The target is a ribosomal subunit interface protein from Prevotellaceae.

Target sequence: MEFKLKTNKFTATDKLVAYVEKKVAKLEKHDAVQRVELTLEVVKPETSKNKEARLNVVVAGRTIHAEKIADTFEEAVDLCVDVARRELAENKENHS

Starting nanobody, numbered sequentially along the chain: EVQLVESGGGLVQAGGSLRLSCVASGIGEYTFSRAWYRQPPGNERDWVATIGLGKTKYADSVKGRFTVSRDNAKNTLYLQMNSLEPEDTATYYCWDKFNKIWGQGTLVTVSS

In silico complex, binder last:
Amino acid sequence: MEFKLKTNKFTATDKLVAYVEKKVAKLEKHDAVQRVELTLEVVKPETSKNKEARLNVVVAGRTIHAEKIADTFEEAVDLCVDVARRELAENKENHS
Amino acid sequence: EVQLVESGGGLVQAGGSLRLSCVASGIGEYTFSRAWYRQPPGNERDWVATIGLGKTKYADSVKGRFTVSRDNAKNTLYLQMNSLEPEDTATYYCWDKFNKIWGQGTLVTVSS
């Protein structure tokens, strides 16, 4: 599984990058996952709840996309990964 | 566009140590599957070490002597080379598996 993290309009701390690594690594147990791209961005920087995560999970023949905004990047990432894990489970069942 | 720039190569005596760096350009881009390769003079490019999500792998010829590590804040991959031998003489290349790009290389010469 290949992984790229992109951060827009902020510099990620080592702690945030480590959190992202650990959380995205949970997708590796799904053999169908080929590539994961995650973009983190501060949107509307003068407001609360302005940490956006955009996740693309590439599997054979398609891409799963999740997009979430939260108070922290960690929460936004958690929400995106949860969506991807659910869709990976549904995709497996729907192809039987 | 991502570019890889290696540095830290040079002349070192056998038994010595050297640390190579590979900096990926593009602020805010972090790739997690990178590798070191080396090309001895007149020979093929050989795999040395790979770093991925939470795992590292080494060629048998360098295990225990070389250590790969990553500094995410600097978007930099390191190769710590200890107990260098003349057979380690090569141009060392950084490879980014996600973007499928090579660096330009840094020459390491180990004298006896």
């Amino acid at each position: 599984m290949e992984f790229k993290l992109k951060t827009n309009k902020f510099t990620a701390t080592d702690k945030l990058v480590a959190y992202v690594e650990k959380k995205v690594a949970k997708l590796e147990k799904h053999d169908a996952v080929q590539r994961v791209e995650l973009t983190l961005e501060v949107v509307k920087p003068e407001t609360s709840k302005n940490k956006e995560a955009r996740l693309n999970v590439v599997v054979a023949g398609r891409t799963i996309h999740a997009e979430k905004i939260a108070d922290t990047f960690e929460e936004a990432v958690d929400l995106c990964v949860d969506v991807a894990r659910r869709e990976l489970a549904e995709n497996k069942e729907n192809h039987s | 566009e991502v570019q890889l720039v290696e540095s830290g190569g040079g002349l070192v005596q056998a038994g010595g140590s050297l640390r190579l760096s590979c900096v990926a350009s593009g602020i805010g881009e972090y790739t997690f599957s990178r590798a070191w390769y080396r090309q001895p003079p007149g020979n093929e490019r050989d795999w040395v070490a790979t770093i991925g999500l939470g795992k590292t792998k080494y060629a048998d010829s360098v295990k225990g002597r070389f250590t790969v590590s990553r500094d995410n804040a600097k978007n930099t991959l390191y190769l710590q080379m200890n107990s260098l031998e003349p057979e380690d003489t090569a141009t060392y290349y950084c490879w980014d598996k996600f973007n499928k790009i090579w660096g330009q290389g840094t020459l390491v010469t180990v004298s006896s």

All structures and effects on binding described here are computed, and none comes from an experiment.

## Trial 1: positions 28 and 98

The binder's G28, in CDR1, makes a backbone hydrogen bond with target T7, while its F98, in CDR3, lies against target E2, F3, K4, R35 and E37. What follows from changing G to Y at position 28 and F to L at position 98?

Prediction: A large loss, with no reliable bound arrangement. Tyrosine may crowd the backbone pairing, or leucine may cover too little surface; this trial cannot separate the two.

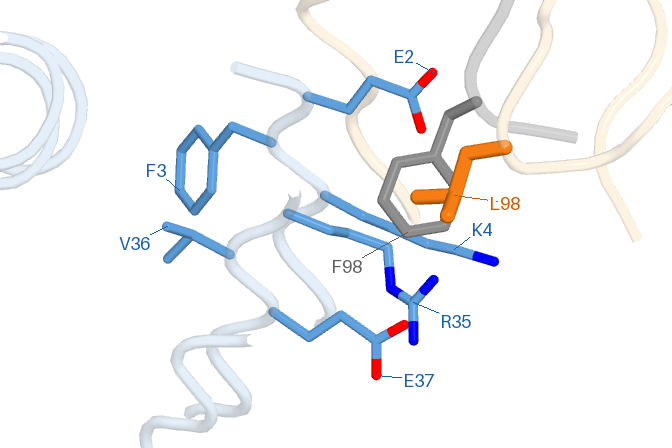
F to L at binder position 98 near target E2, F3, K4, R35 and E37, with the old side chain gray, the new one orange and target residues blue. In every panel, a dashed line is a polar contact in that particular model; the text follows the consensus of the predictions, so the two can differ.

## Trial 2: position 29

In CDR1, the binder's E29 rests against target K6. How does E to V at position 29 fare?

Prediction: The variant is expected to be a much weaker binder, and its placement on the target is uncertain. A long, acidic side chain probably suits this lysine-bearing strand better than a short, nonpolar one.

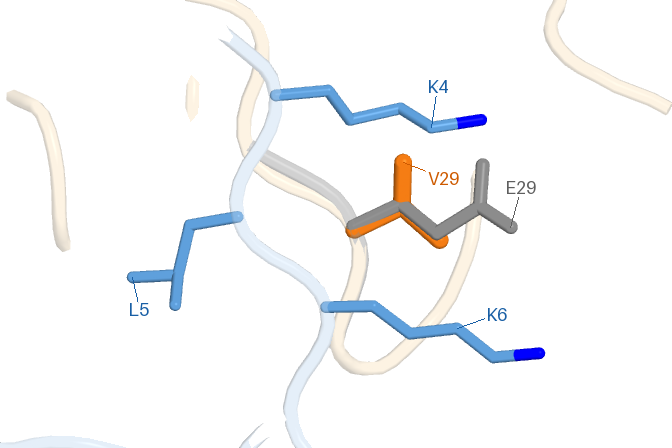
E to V at binder position 29, beside target K4, L5 and K6.

## Trial 3: position 30

The binder's Y30, also in CDR1, touches target L5 and pairs with its backbone. What does Y to I at position 30 do?

Prediction: This is a better predicted binder, and it becomes the baseline. I30 keeps both interactions with L5 and also reaches V17 on the target's helix. A branched hydrocarbon seems to fit between strand and helix better than a broad ring.

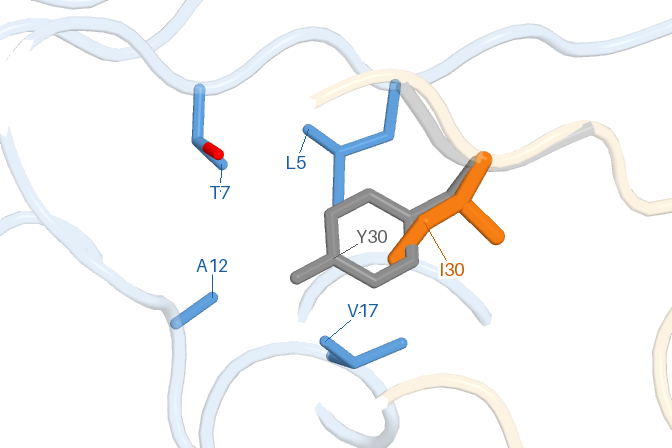
Y to I at binder position 30, with target L5, T7, A12 and V17.

## Trial 4: positions 54 and 100

The binder's G54, in CDR2, only grazes target E21, and its K100, in CDR3, has no lasting contact. What happens with G to T at position 54 and K to R at position 100?

Prediction: A gain, so both changes enter the baseline. T54 meets target A25 and E28, hydrogen bonding to the latter, and binder L53 now reaches target V24. R100 finds no consistent partner here. Threonine's hold on the helix is the likelier explanation, though neither change is tested alone.

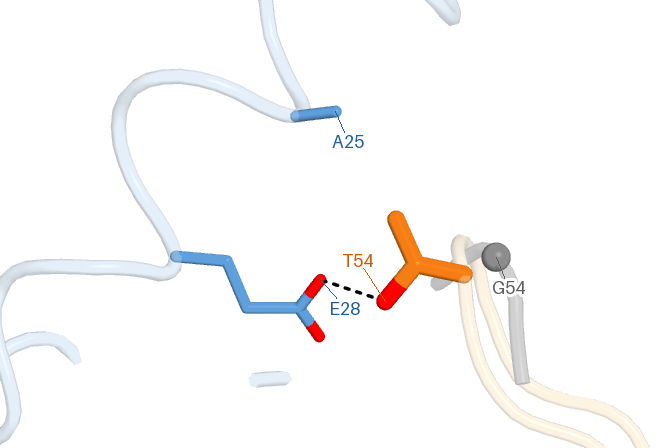
G to T at binder position 54 near target A25 and E28, with the old binder laid onto the new pose.

## Trial 5: position 28

The binder's G28 pairs with the backbone of target T7. What comes of G to P at position 28?

Prediction: Expect a far weaker binder. P28 loses steady contact with the target, and binder T54 slips off target E28, although binder E29 picks up target K4. Proline lacks an amide hydrogen and restricts the backbone, either of which could spoil the pairing.

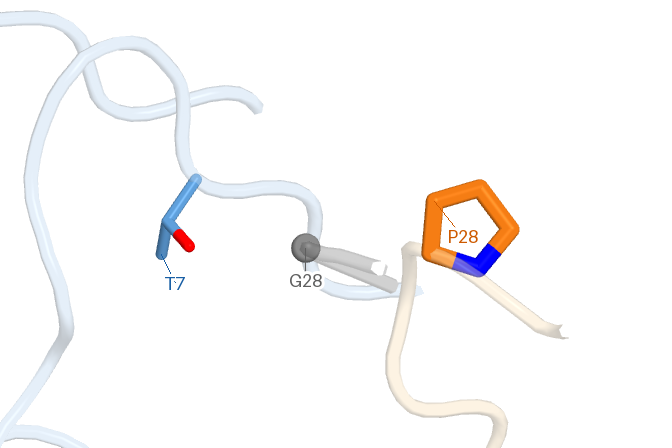
G to P at binder position 28, next to target T7.

## Trial 6: position 53

In CDR2, the binder's L53 sits against F3 on the target's strand and E21, V24 and A25 on its helix. What is the effect of L to A at position 53?

Prediction: The loss is large. A53 merely brushes target E21, and binder T54 no longer rests on target E28, though binder F32 gains target V17. A methyl group is probably too small to cover this largely hydrophobic patch.

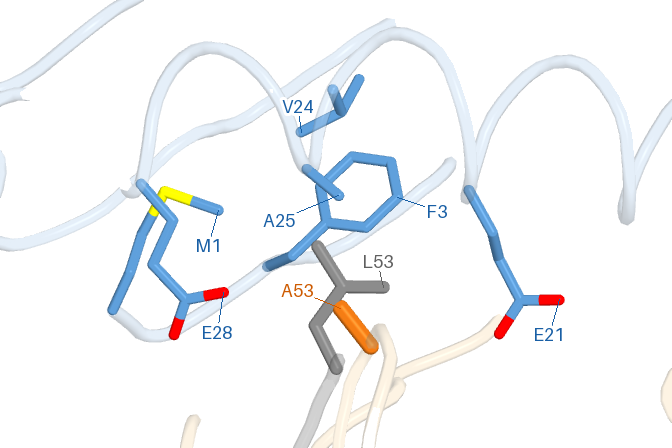
L to A at binder position 53, facing target F3, E21, V24 and A25.

## Trial 7: position 28

The baseline still has G28, hydrogen bonded to the backbone of target T7. How does the flexible side chain from G to M at position 28 fare?

Prediction: This is a much poorer predicted binder. The hydrogen bond disappears and M28 only skims target K6 and T7, while binder E29 adds target K4. Since methionine has an amide hydrogen, the site may depend on glycine's small size or backbone freedom.

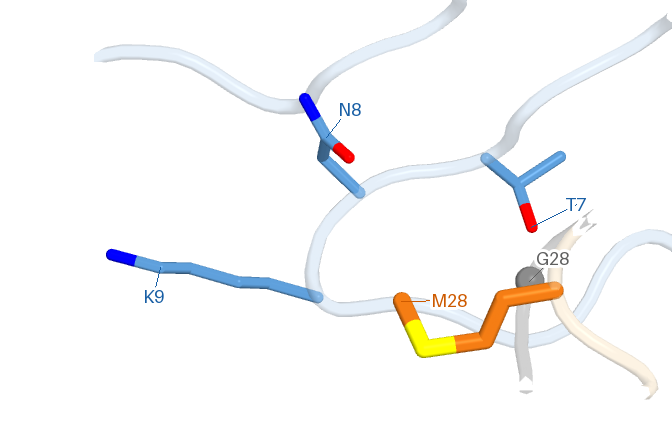
G to M at binder position 28, near target T7, N8 and K9.

## Trial 8: position 53

The binder's L53 covers target F3, E21, V24 and A25. Where does L to V at position 53 leave the design?

Prediction: Expected binding is about the same, and the baseline keeps leucine. V53 holds target F3 and A25, giving up E21 and V24 but adding M1. Unlike alanine, valine apparently has enough bulk to serve this patch.

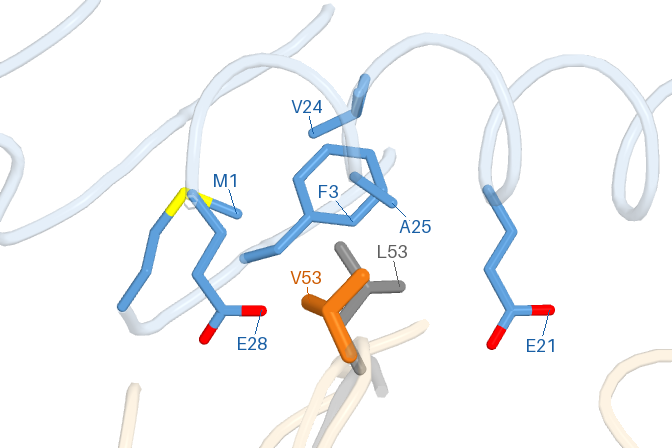
L to V at binder position 53, with target M1, F3, E21, V24 and A25.

## Trial 9: positions 29 and 54

The binder's E29 touches target K6, and its T54 contacts target A25 and hydrogen bonds to target E28. What results from E to D at position 29 and T to K at position 54?

Prediction: A large loss. D29 touches target K4 as well as K6, but K54 keeps only target A25, forming no salt bridge with E28. The missing hydrogen bond may matter, though the shorter acid could also contribute.

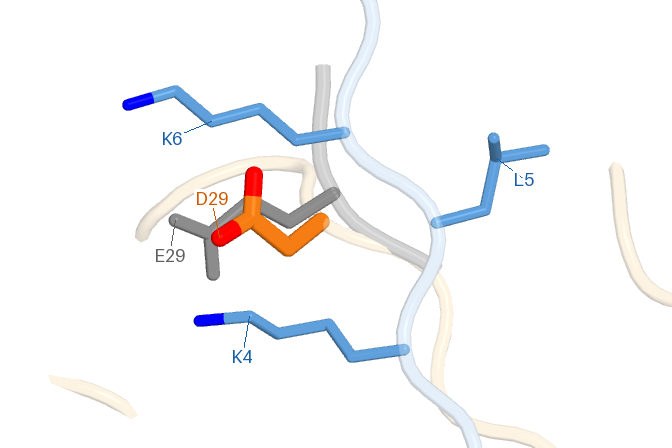
E to D at binder position 29, beside target K4, L5 and K6.

## Trial 10: positions 30 and 98

The binder's I30 pairs with the backbone of target L5 and touches target V17; its F98 spans target E2, F3, K4, R35 and E37. How do I to V at position 30 and F to Y at position 98 work out?

Prediction: The pair is expected to bind far more weakly. V30 keeps the backbone bond but falls short of target V17, and Y98 loses target E37. Even these conservative changes seem to loosen the fit, and either could be responsible.

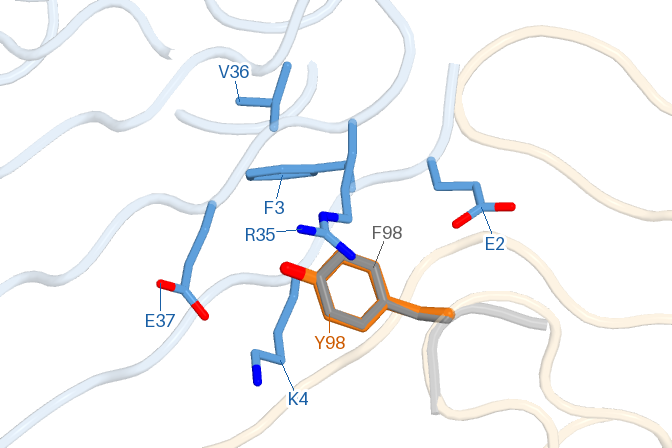
F to Y at binder position 98, among target E2, F3, K4, R35 and E37.

## Trial 11: position 53

The binder's L53 contacts target F3, E21, V24 and A25. What does the larger side chain from L to F at position 53 bring?

Prediction: A poorer predicted binder. F53 retains all of leucine's partners and adds target M1, so the contacts do not explain the loss. Perhaps the rigid ring fits less comfortably than a branched chain.

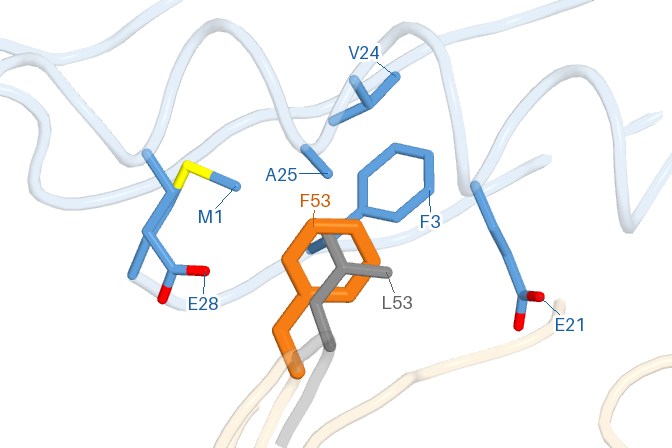
L to F at binder position 53, against target M1, F3, E21, V24 and A25.

## Trial 12: positions 53 and 98

The binder's L53 bridges the target's strand and helix, while its F98 lies across the target's strands around K4 and R35. What happens with L to P at position 53 and F to P at position 98?

Prediction: The loss is large, and no dependable complex emerges. The prolines remove substantial hydrophobic side chains and may distort both loops, but their separate effects are unknown.

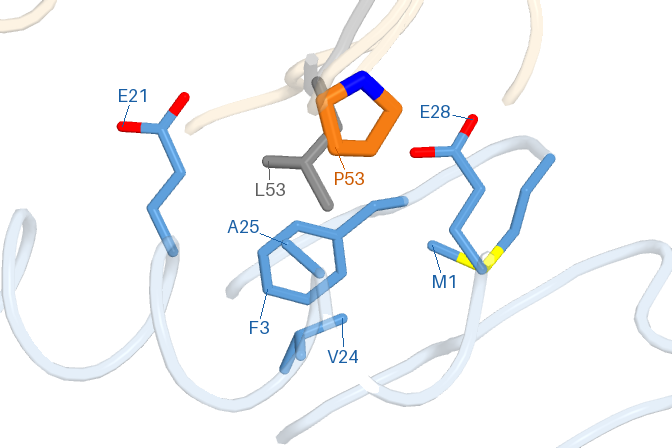
L to P at binder position 53, with target F3, E21, V24 and A25.

## Trial 13: positions 28, 32 and 99

Binder G28 pairs with the backbone of target T7. Binder F32, in CDR1, pairs with that of target F3 and presses on F3 and E21, while binder N99, in CDR3, grazes target K4. What follows from G to T at position 28, F to Y at position 32 and N to S at position 99?

Prediction: This is expected to be a much weaker binder. T28 keeps the backbone bond, Y32 adds a hydrogen bond to target E21, and S99 has no stable contact. These contacts hardly account for the loss, though earlier trials cast suspicion on replacing G28.

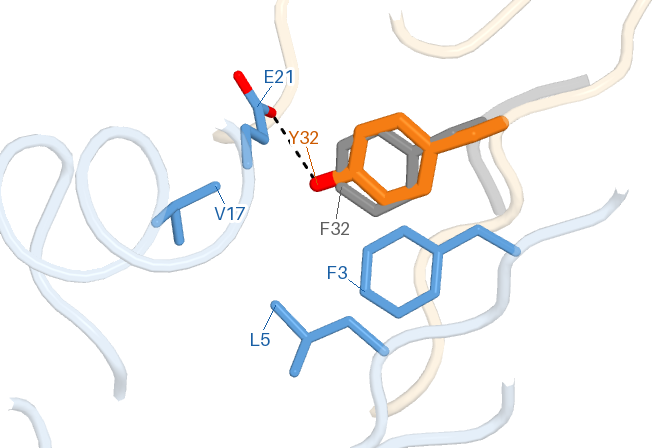
F to Y at binder position 32, near target F3, L5, V17 and E21.

## Trial 14: positions 31, 32 and 56

In CDR1, binder T31 rests on target K4 and binder F32 on target F3 and E21; binder T56, in CDR2, has no regular partner. What about T to S at position 31, F to Y at position 32 and T to I at position 56?

Prediction: A gain, and all three join the baseline. Y32 again hydrogen bonds to target E21, S31 only brushes target F3 and K4, and I56 stays unengaged. Target K4 now touches binder E29 and hydrogen bonds to binder N99, perhaps because serine leaves more room. No single change can take the credit, but Y32 alone seems unlikely to explain the previous trial's loss.

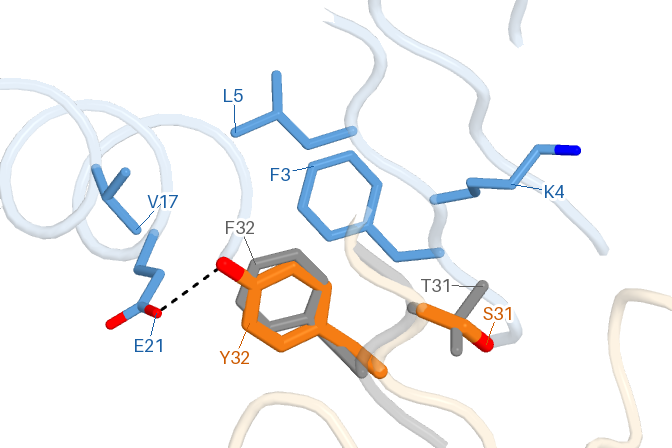
F to Y at binder position 32 and T to S at position 31, with target F3, K4 and E21.

## Trial 15: positions 30 and 98

Binder I30 reaches target V17, and binder F98 covers target E2, F3, K4, R35 and E37. How do I to T at position 30 and F to V at position 98 fare?

Prediction: The result is a far poorer predicted binder. T30 keeps its backbone bond to target L5 but loses V17, V98 touches only target K4, and binder K97 leaves target E2. Reduced packing at either site, or both, is the likely cause.

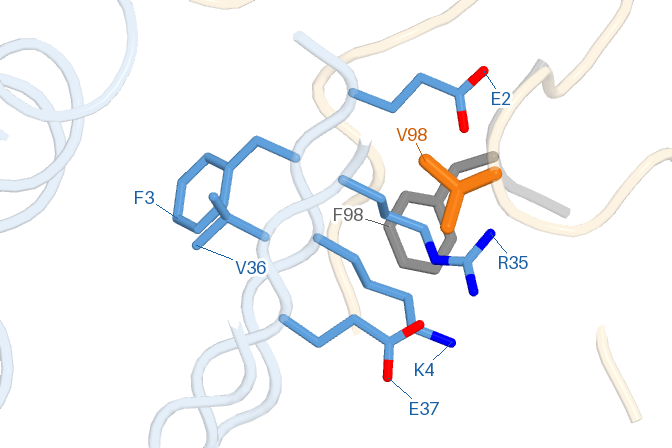
F to V at binder position 98, facing target E2, F3, K4, R35 and E37.

## Trial 16: positions 32, 97 and 99

Binder Y32 hydrogen bonds to target E21. In CDR3, binder K97 touches target E2 and binder N99 hydrogen bonds to target K4. What comes of Y to F at position 32, K to P at position 97 and N to D at position 99?

Prediction: A large loss, despite new salt bridges from binder D99 and D96 to target K4 and from binder R70 to target E21. P97 still touches target E2, but F32 lacks the hydrogen bond to E21, and binder E29 leaves K4. The lost hydroxyl or a proline-constrained loop may outweigh the added charge pairs.

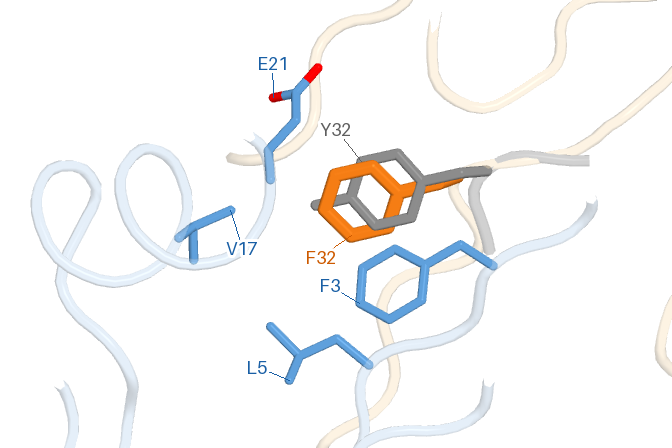
Y to F at binder position 32, with target F3, L5, V17 and E21.

## The resulting design

The best design comes from trial 14 and is a far better predicted binder than the start, with a confidently modelled interface. It carries I30, S31, Y32, T54, I56 and R100.

Final sequence: EVQLVESGGGLVQAGGSLRLSCVASGIGEISYSRAWYRQPPGNERDWVATIGLTKIKYADSVKGRFTVSRDNAKNTLYLQMNSLEPEDTATYYCWDKFNRIWGQGTLVTVSS

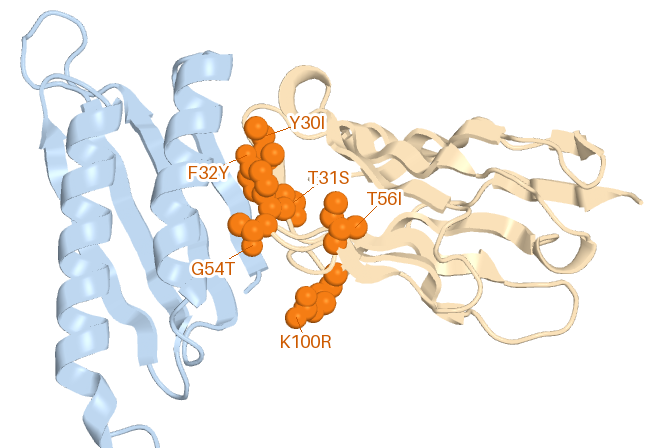
The final complex, with the target pale blue, the binder pale orange and side chains that differ from the start as orange spheres.

## What the predictions favor

The predictions favor a CDR1 that pairs along the target's strand, with backbone bonds from binder positions 28, 30 and 32 to target T7, L5 and F3. They prefer glycine at 28, glutamate at 29 beside target K4 and K6, and isoleucine at 30 to reach target V17. Tyrosine at 32 can both cover target F3 and hydrogen bond to E21.

Against the helix, binder position 53 does best with leucine or valine, and threonine at 54 offers a hydroxyl to target E28. In CDR3, F98 supplies broad cover across the target's strands, flanked in the final model by N99 bonding to target K4 and R100 forming a salt bridge with target E2.

The predictions argue against replacing G28, putting valine at 29, or using alanine or phenylalanine at 53. Every variant that replaces F98 or introduces proline also fares badly, although most carry other changes too. Extra contacts or salt bridges alone do not ensure a predicted gain.